Scientist: A histidine near the end of a helix stands out at this site on the target, a GatB/YqeY domain-containing protein from Candidatus Parcubacteria bacterium.

The target reads: MNLKDRIQKDLEAALRRQDKAVVSVLRLLAAAVHNEEIAKGKQQSGLEEGGVLDVVAREAKRRKESIGAYEKGGRADLVEQERAELAILYHYLPEPLDAGALEQLVRAAITETSATSAKDLGKVMVALRPRIAGRADGGVAAELVRKLLSG

The starting minibinder reads: DPELERRKEEALRRARELAEEDTAEAYREAHRVLLRFMKETGTSILDDDAGKAYIKLFMKEERALERAAQ

Colleague: That is target His91, which the binder meets with its second helix and the following loop. All structures and binding effects here are computed predictions, not laboratory measurements.

Scientist: In the binder's third helix, Phe58 rests against target Leu86, Ala87 and Tyr90. Would phenylalanine 58 to valine be expected to raise or lower binding?

Colleague: Raise it greatly, so this variant becomes the reference, the design that new mutations build on and are compared with. Val58 keeps Ala87 and Tyr90, while binder Tyr54 shifts to His91 and the loop loses backbone hydrogen bonds there. A smaller side chain may let the helix settle differently.

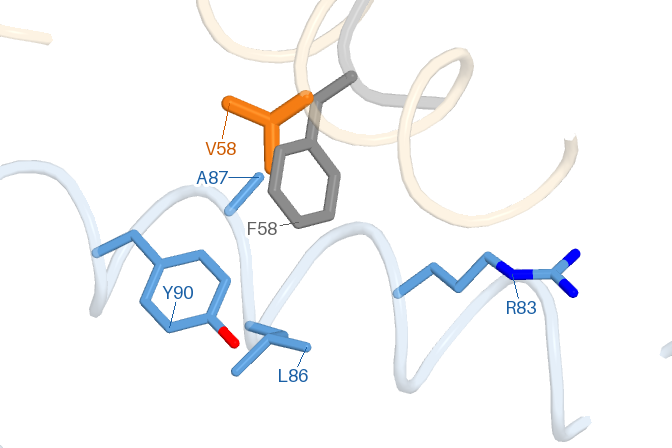
Phenylalanine 58 to valine near Ala87 and Tyr90, with the old side chain gray, the new orange and target residues blue. Each close-up shows one of several predicted models, with close polar atoms joined by dashes; the text goes by what most predictions agree on, which may be fewer bonds.

Scientist: Binder Ile55 touches target Ala87 and Ile88, a turn from Val58. Is isoleucine 55 to glycine with valine 58 to alanine better, worse or a tie?

Colleague: Far worse in the prediction, with no reliable placement on the target. Both remove nonpolar surface, and glycine may also loosen the helix.

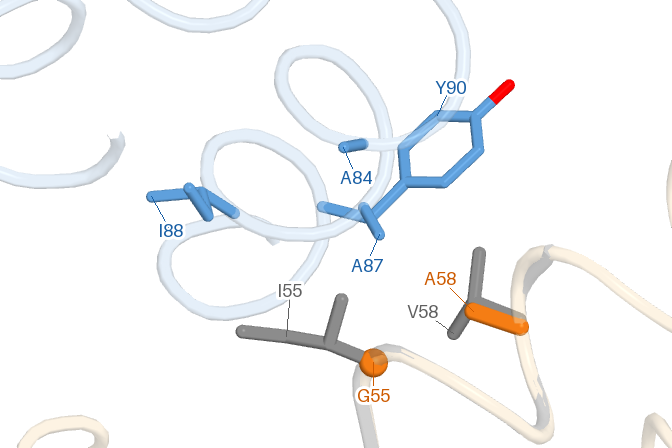
Isoleucine 55 to glycine and valine 58 to alanine, overlaid on the earlier pose near target Ala87, Ile88 and Tyr90.

Scientist: Second-helix Arg32 forms a salt bridge with target Glu95, and binder Tyr54 hydrogen-bonds to His91's backbone. Do arginine 32 to phenylalanine and tyrosine 54 to phenylalanine hold the target more firmly?

Colleague: Yes, more firmly as modelled, making this the reference. Phe32 lies against target Glu95 and Pro96, Phe54 against Tyr90 and His91, and binder Lys39 bonds to His91's backbone. Packing by either ring could explain the gain.

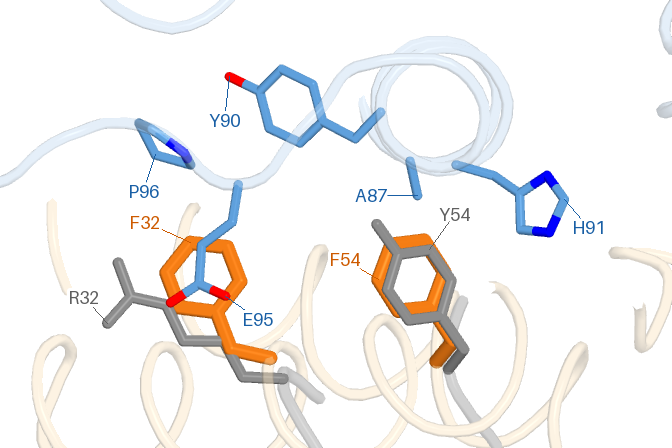
Arginine 32 and tyrosine 54, each to phenylalanine, near target Tyr90, His91, Glu95 and Pro96.

Scientist: Binder Met38 and Lys39 contact His91. Loop residue Leu46 nestles among target Ala13, Ala14, Asp19 and Val22, its backbone bonding to Arg17. Does a variant with methionine 38 to histidine, lysine 39 to leucine and leucine 46 to isoleucine bind less well?

Colleague: Yes, predicted binding is much weaker, and no dependable complex emerges. Either contact patch could be disrupted.

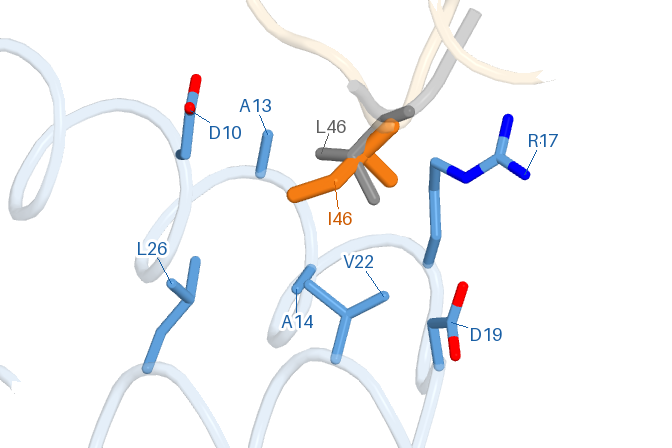
Leucine 46 to isoleucine near target Ala13, Ala14, Arg17 and Val22.

Scientist: Third-helix Arg63 pairs with target Glu80 and lies against the similarly charged Arg83. Is arginine 63 to tryptophan likely to be harmful?

Colleague: Yes, it is predicted to be very harmful. Trp63 touches both and hydrogen-bonds to Glu80, but the salt bridge is gone. A bulky, mostly nonpolar ring may suit this charged patch poorly.

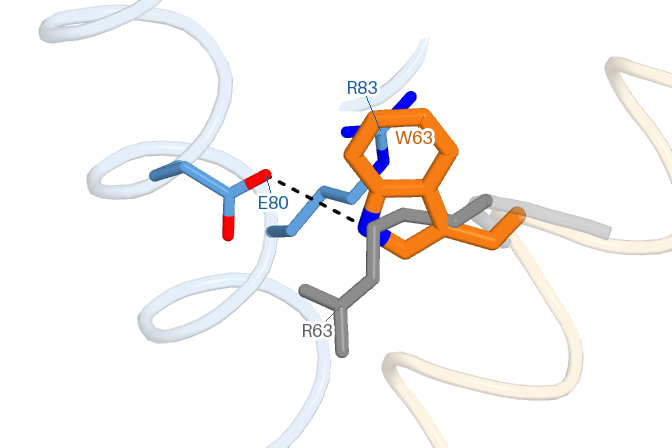
Arginine 63 to tryptophan beside target Glu80 and Arg83.

Scientist: Second-helix Arg36 makes its own salt bridge, with target Glu95. How does binding shift with arginine 36 to histidine plus arginine 63 to leucine?

Colleague: Sharply downward in the prediction, leaving the binder's position uncertain. Losing charged side chains at polar patches may be responsible, though their effects cannot be separated.

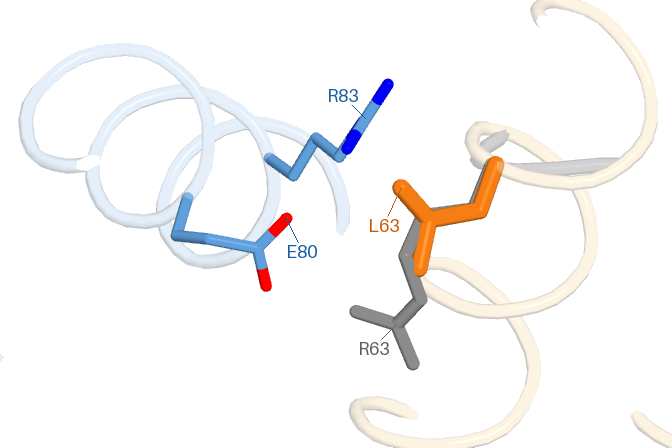
Arginine 63 to leucine, overlaid on the earlier pose beside target Glu80 and Arg83.

Scientist: Third-helix Met59 spans target Arg83 and Ala84. Would methionine 59 to leucine raise or lower binding?

Colleague: It is expected to lower it greatly. Leu59 keeps only Arg83, and binder Arg63 stops packing there. Branched leucine probably lacks methionine's flexible reach.

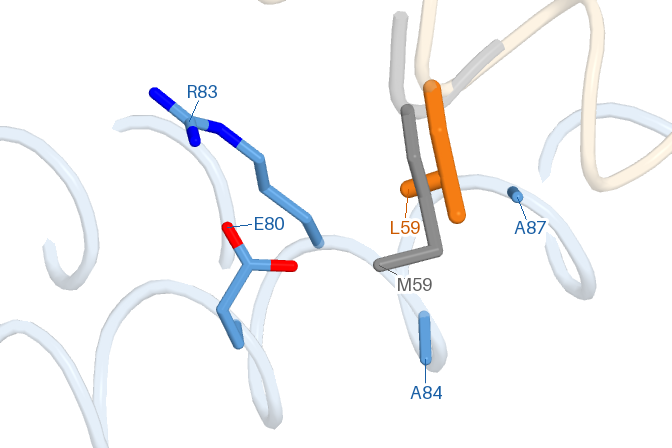
Methionine 59 to leucine near target Arg83 and Ala84.

Scientist: Back in the binder loop, facing target Ala13 and Val22, how would you tag leucine 46 to phenylalanine: better, worse or tie?

Colleague: Far worse, as computed, without a trustworthy bound arrangement. The ring may be too large for leucine's niche.

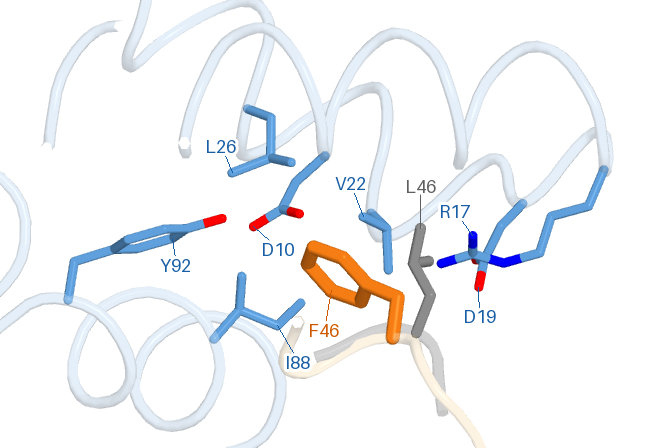
Leucine 46 to phenylalanine near target Arg17, Asp19 and Val22.

Scientist: Binder Thr23 has no lasting target contact, Phe32 touches Glu95 and Pro96, and Leu35 touches His91. Do threonine 23 to aspartate, phenylalanine 32 to arginine and leucine 35 to asparagine give a firmer hold?

Colleague: No, the predicted hold is about the same, so the reference stays. Asn35 hydrogen-bonds to His91's side chain and backbone, and binder Lys39 to target Leu93's backbone, while Arg32 misses Pro96. Gains and losses may cancel.

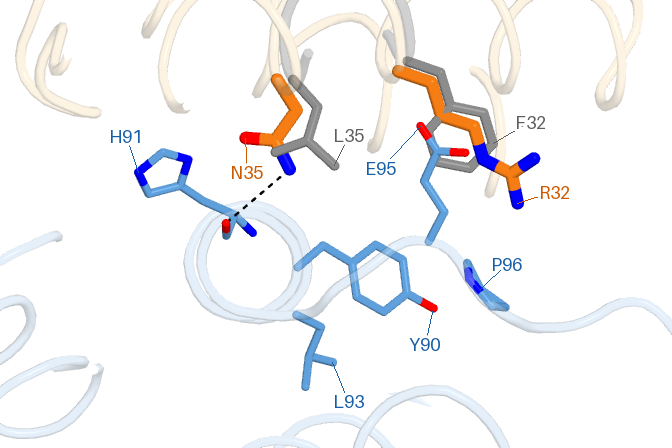
Leucine 35 to asparagine and phenylalanine 32 to arginine near target His91, Glu95 and Pro96.

Scientist: In the binder loop, Gly42 grazes target Arg6 and Ile45 leans on His91. Does glycine 42 to glutamate with isoleucine 45 to asparagine bind less well?

Colleague: Yes, far less well in the prediction, with no clear docking position. The loop may need glycine's flexibility, isoleucine's nonpolar contact, or both.

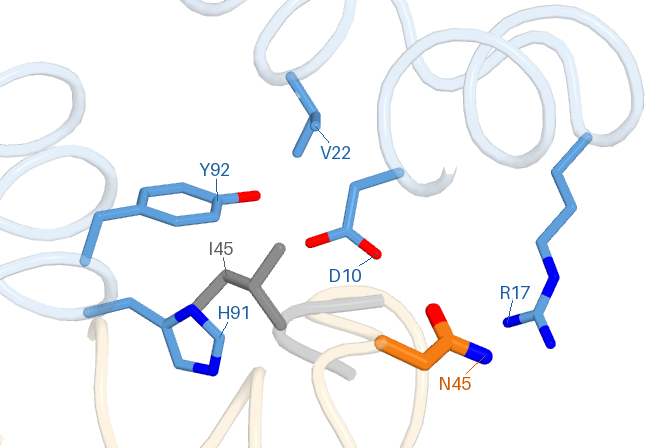
Isoleucine 45 to asparagine, overlaid on the earlier pose near target His91 and Tyr92.

Scientist: Third-helix Glu62 lies along target Arg83 and Leu86. Is glutamate 62 to isoleucine likely to hurt?

Colleague: Yes, a large loss is predicted. Ile62 touches the same residues, so the contacts don't explain it. A negative charge near Arg83 may matter.

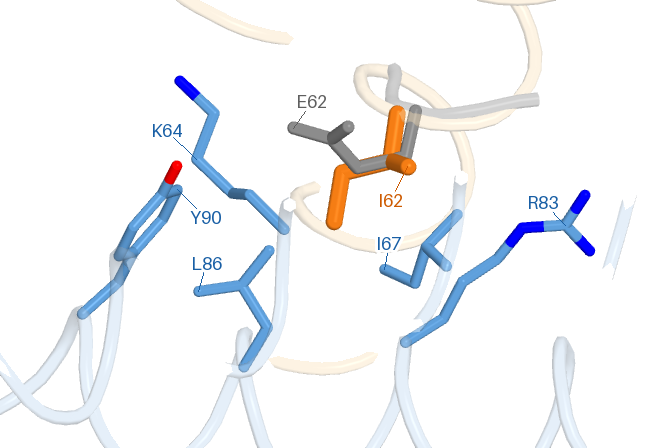
Glutamate 62 to isoleucine near target Arg83 and Leu86.

Scientist: With binder Leu35 against His91 and Leu46 in its niche, how does binding shift for leucine 35 to methionine plus leucine 46 to lysine?

Colleague: Steeply downward, as modelled, with no convincing complex. Putting a charge against target alanines and valine is a plausible cause, though Met35 could contribute.

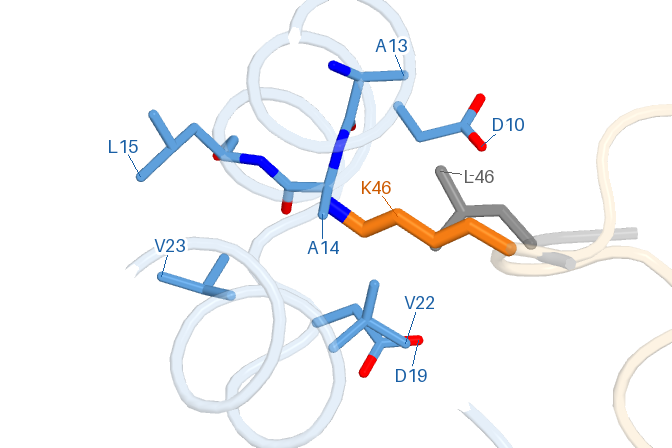
Leucine 46 to lysine, overlaid on the earlier pose near target Ala13, Ala14 and Val22.

Scientist: Binder Phe32 still touches Glu95 and Pro96, and Leu35 touches His91, while third-helix Lys56 has no steady partner. Would phenylalanine 32 to tyrosine, leucine 35 to asparagine and lysine 56 to glutamate raise or lower binding?

Colleague: Raise it, the prediction says, and this becomes the reference. Tyr32 rests on Glu95, Glu56 stays unengaged, and Asn35 and Lys39 again bond to His91 and Leu93 respectively. Those bonds also appear in the tied variant, so the benefit may depend on the combination.

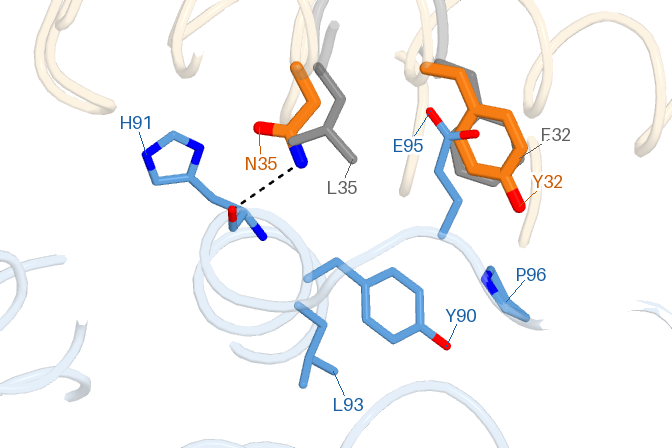
Leucine 35 to asparagine and phenylalanine 32 to tyrosine near target His91, Leu93 and Glu95.

Scientist: Binder Val58 sits on target Ala87 and Tyr90. Does valine 58 to methionine hold the target more firmly?

Colleague: No, less firmly, as computed. Met58 keeps both partners and binder Ser44 gains a hydrogen bond to target Asp10, but binder Glu62 leaves Leu86. The longer side chain may nudge the helix away.

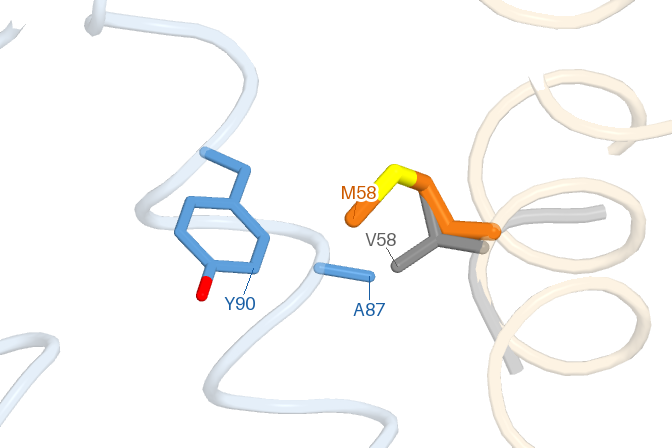
Valine 58 to methionine beside target Ala87 and Tyr90.

Scientist: The binder loop's Asp48 forms a salt bridge with target Arg17, as Arg63 does with Glu80. Does aspartate 48 to glutamate with arginine 63 to glutamate bind less well?

Colleague: No, about as well in the prediction, and the reference stays. Both bridges disappear, while Glu63 rests against Arg83. Relieving repulsion with Arg83 may offset the losses.

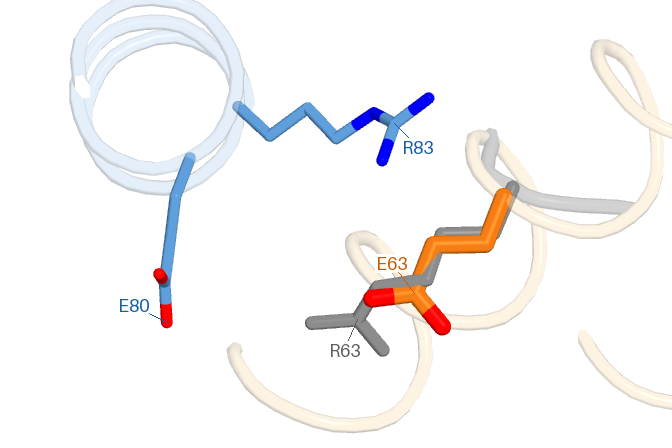
Arginine 63 to glutamate beside target Glu80 and Arg83.

Scientist: Binder Val58 and Met59 together cover target Arg83, Ala84, Ala87 and Tyr90. Is valine 58 to alanine with methionine 59 to alanine likely to be harmful?

Colleague: Yes, weaker binding is expected. Ala58 keeps only Ala87, and Ala59 merely brushes Arg83 and Ala87. Binder Glu62 gains a hydrogen bond to Tyr90, apparently too little to replace the lost packing.

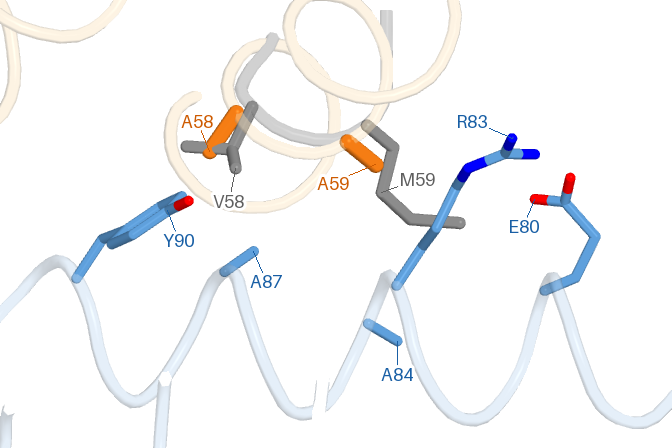
Valine 58 and methionine 59, each to alanine, near target Arg83, Ala84, Ala87 and Tyr90.

Scientist: Binder Leu46 now fits against target Ala13, Ala14, Arg17, Asp19 and Val22. How does binding shift, if at all, with leucine 46 to tyrosine?

Colleague: Predicted binding falls a long way. Tyr46 touches only Ala13 and Arg17 and loses the backbone hydrogen bond. As with phenylalanine, the ring probably fits poorly.

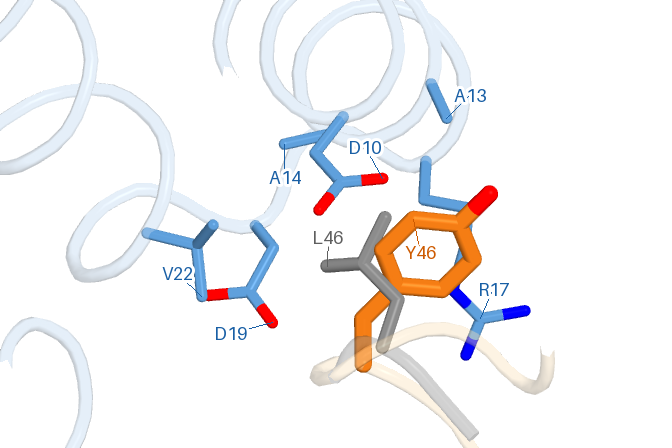
Leucine 46 to tyrosine near target Ala13, Arg17 and Val22.

Scientist: Which design comes out best overall?

Colleague: The current reference, predicted to bind far better than the start. It carries arginine 32 to tyrosine, leucine 35 to asparagine, tyrosine 54 to phenylalanine, lysine 56 to glutamate and phenylalanine 58 to valine.

It reads: DPELERRKEEALRRARELAEEDTAEAYREAHYVLNRFMKETGTSILDDDAGKAFIELVMKEERALERAAQ

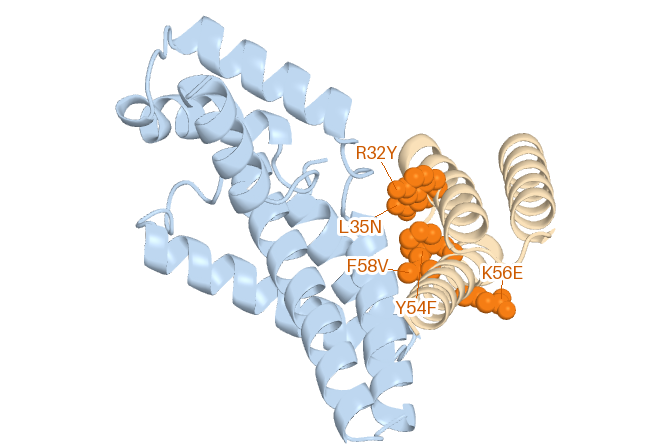
The final complex, with the target pale blue, the binder pale orange and side chains that differ from the start as orange spheres.

Scientist: What does this target want from a binder?

Colleague: The predictions favor surrounding target His91 with nonpolar Met38, Ile45 and Phe54 and hydrogen bonds from Asn35 and Lys39, while Arg36 and an aromatic residue at 32 meet target Glu95. That evidence comes from combined mutations.

Single mutations speak more directly. They favor leucine at binder position 46 for the niche around target Ala13 and Val22, compact valine at 58 against Ala87 and Tyr90, and flexible methionine at 59 and glutamate at 62 beside Arg83. Position 63 seems to prefer a charged side chain, possibly of either sign. The predictions disfavor rings at 46, extra bulk at 58, nonpolar replacements at 62 or 63, and paring the third helix's contact face down to alanine or glycine.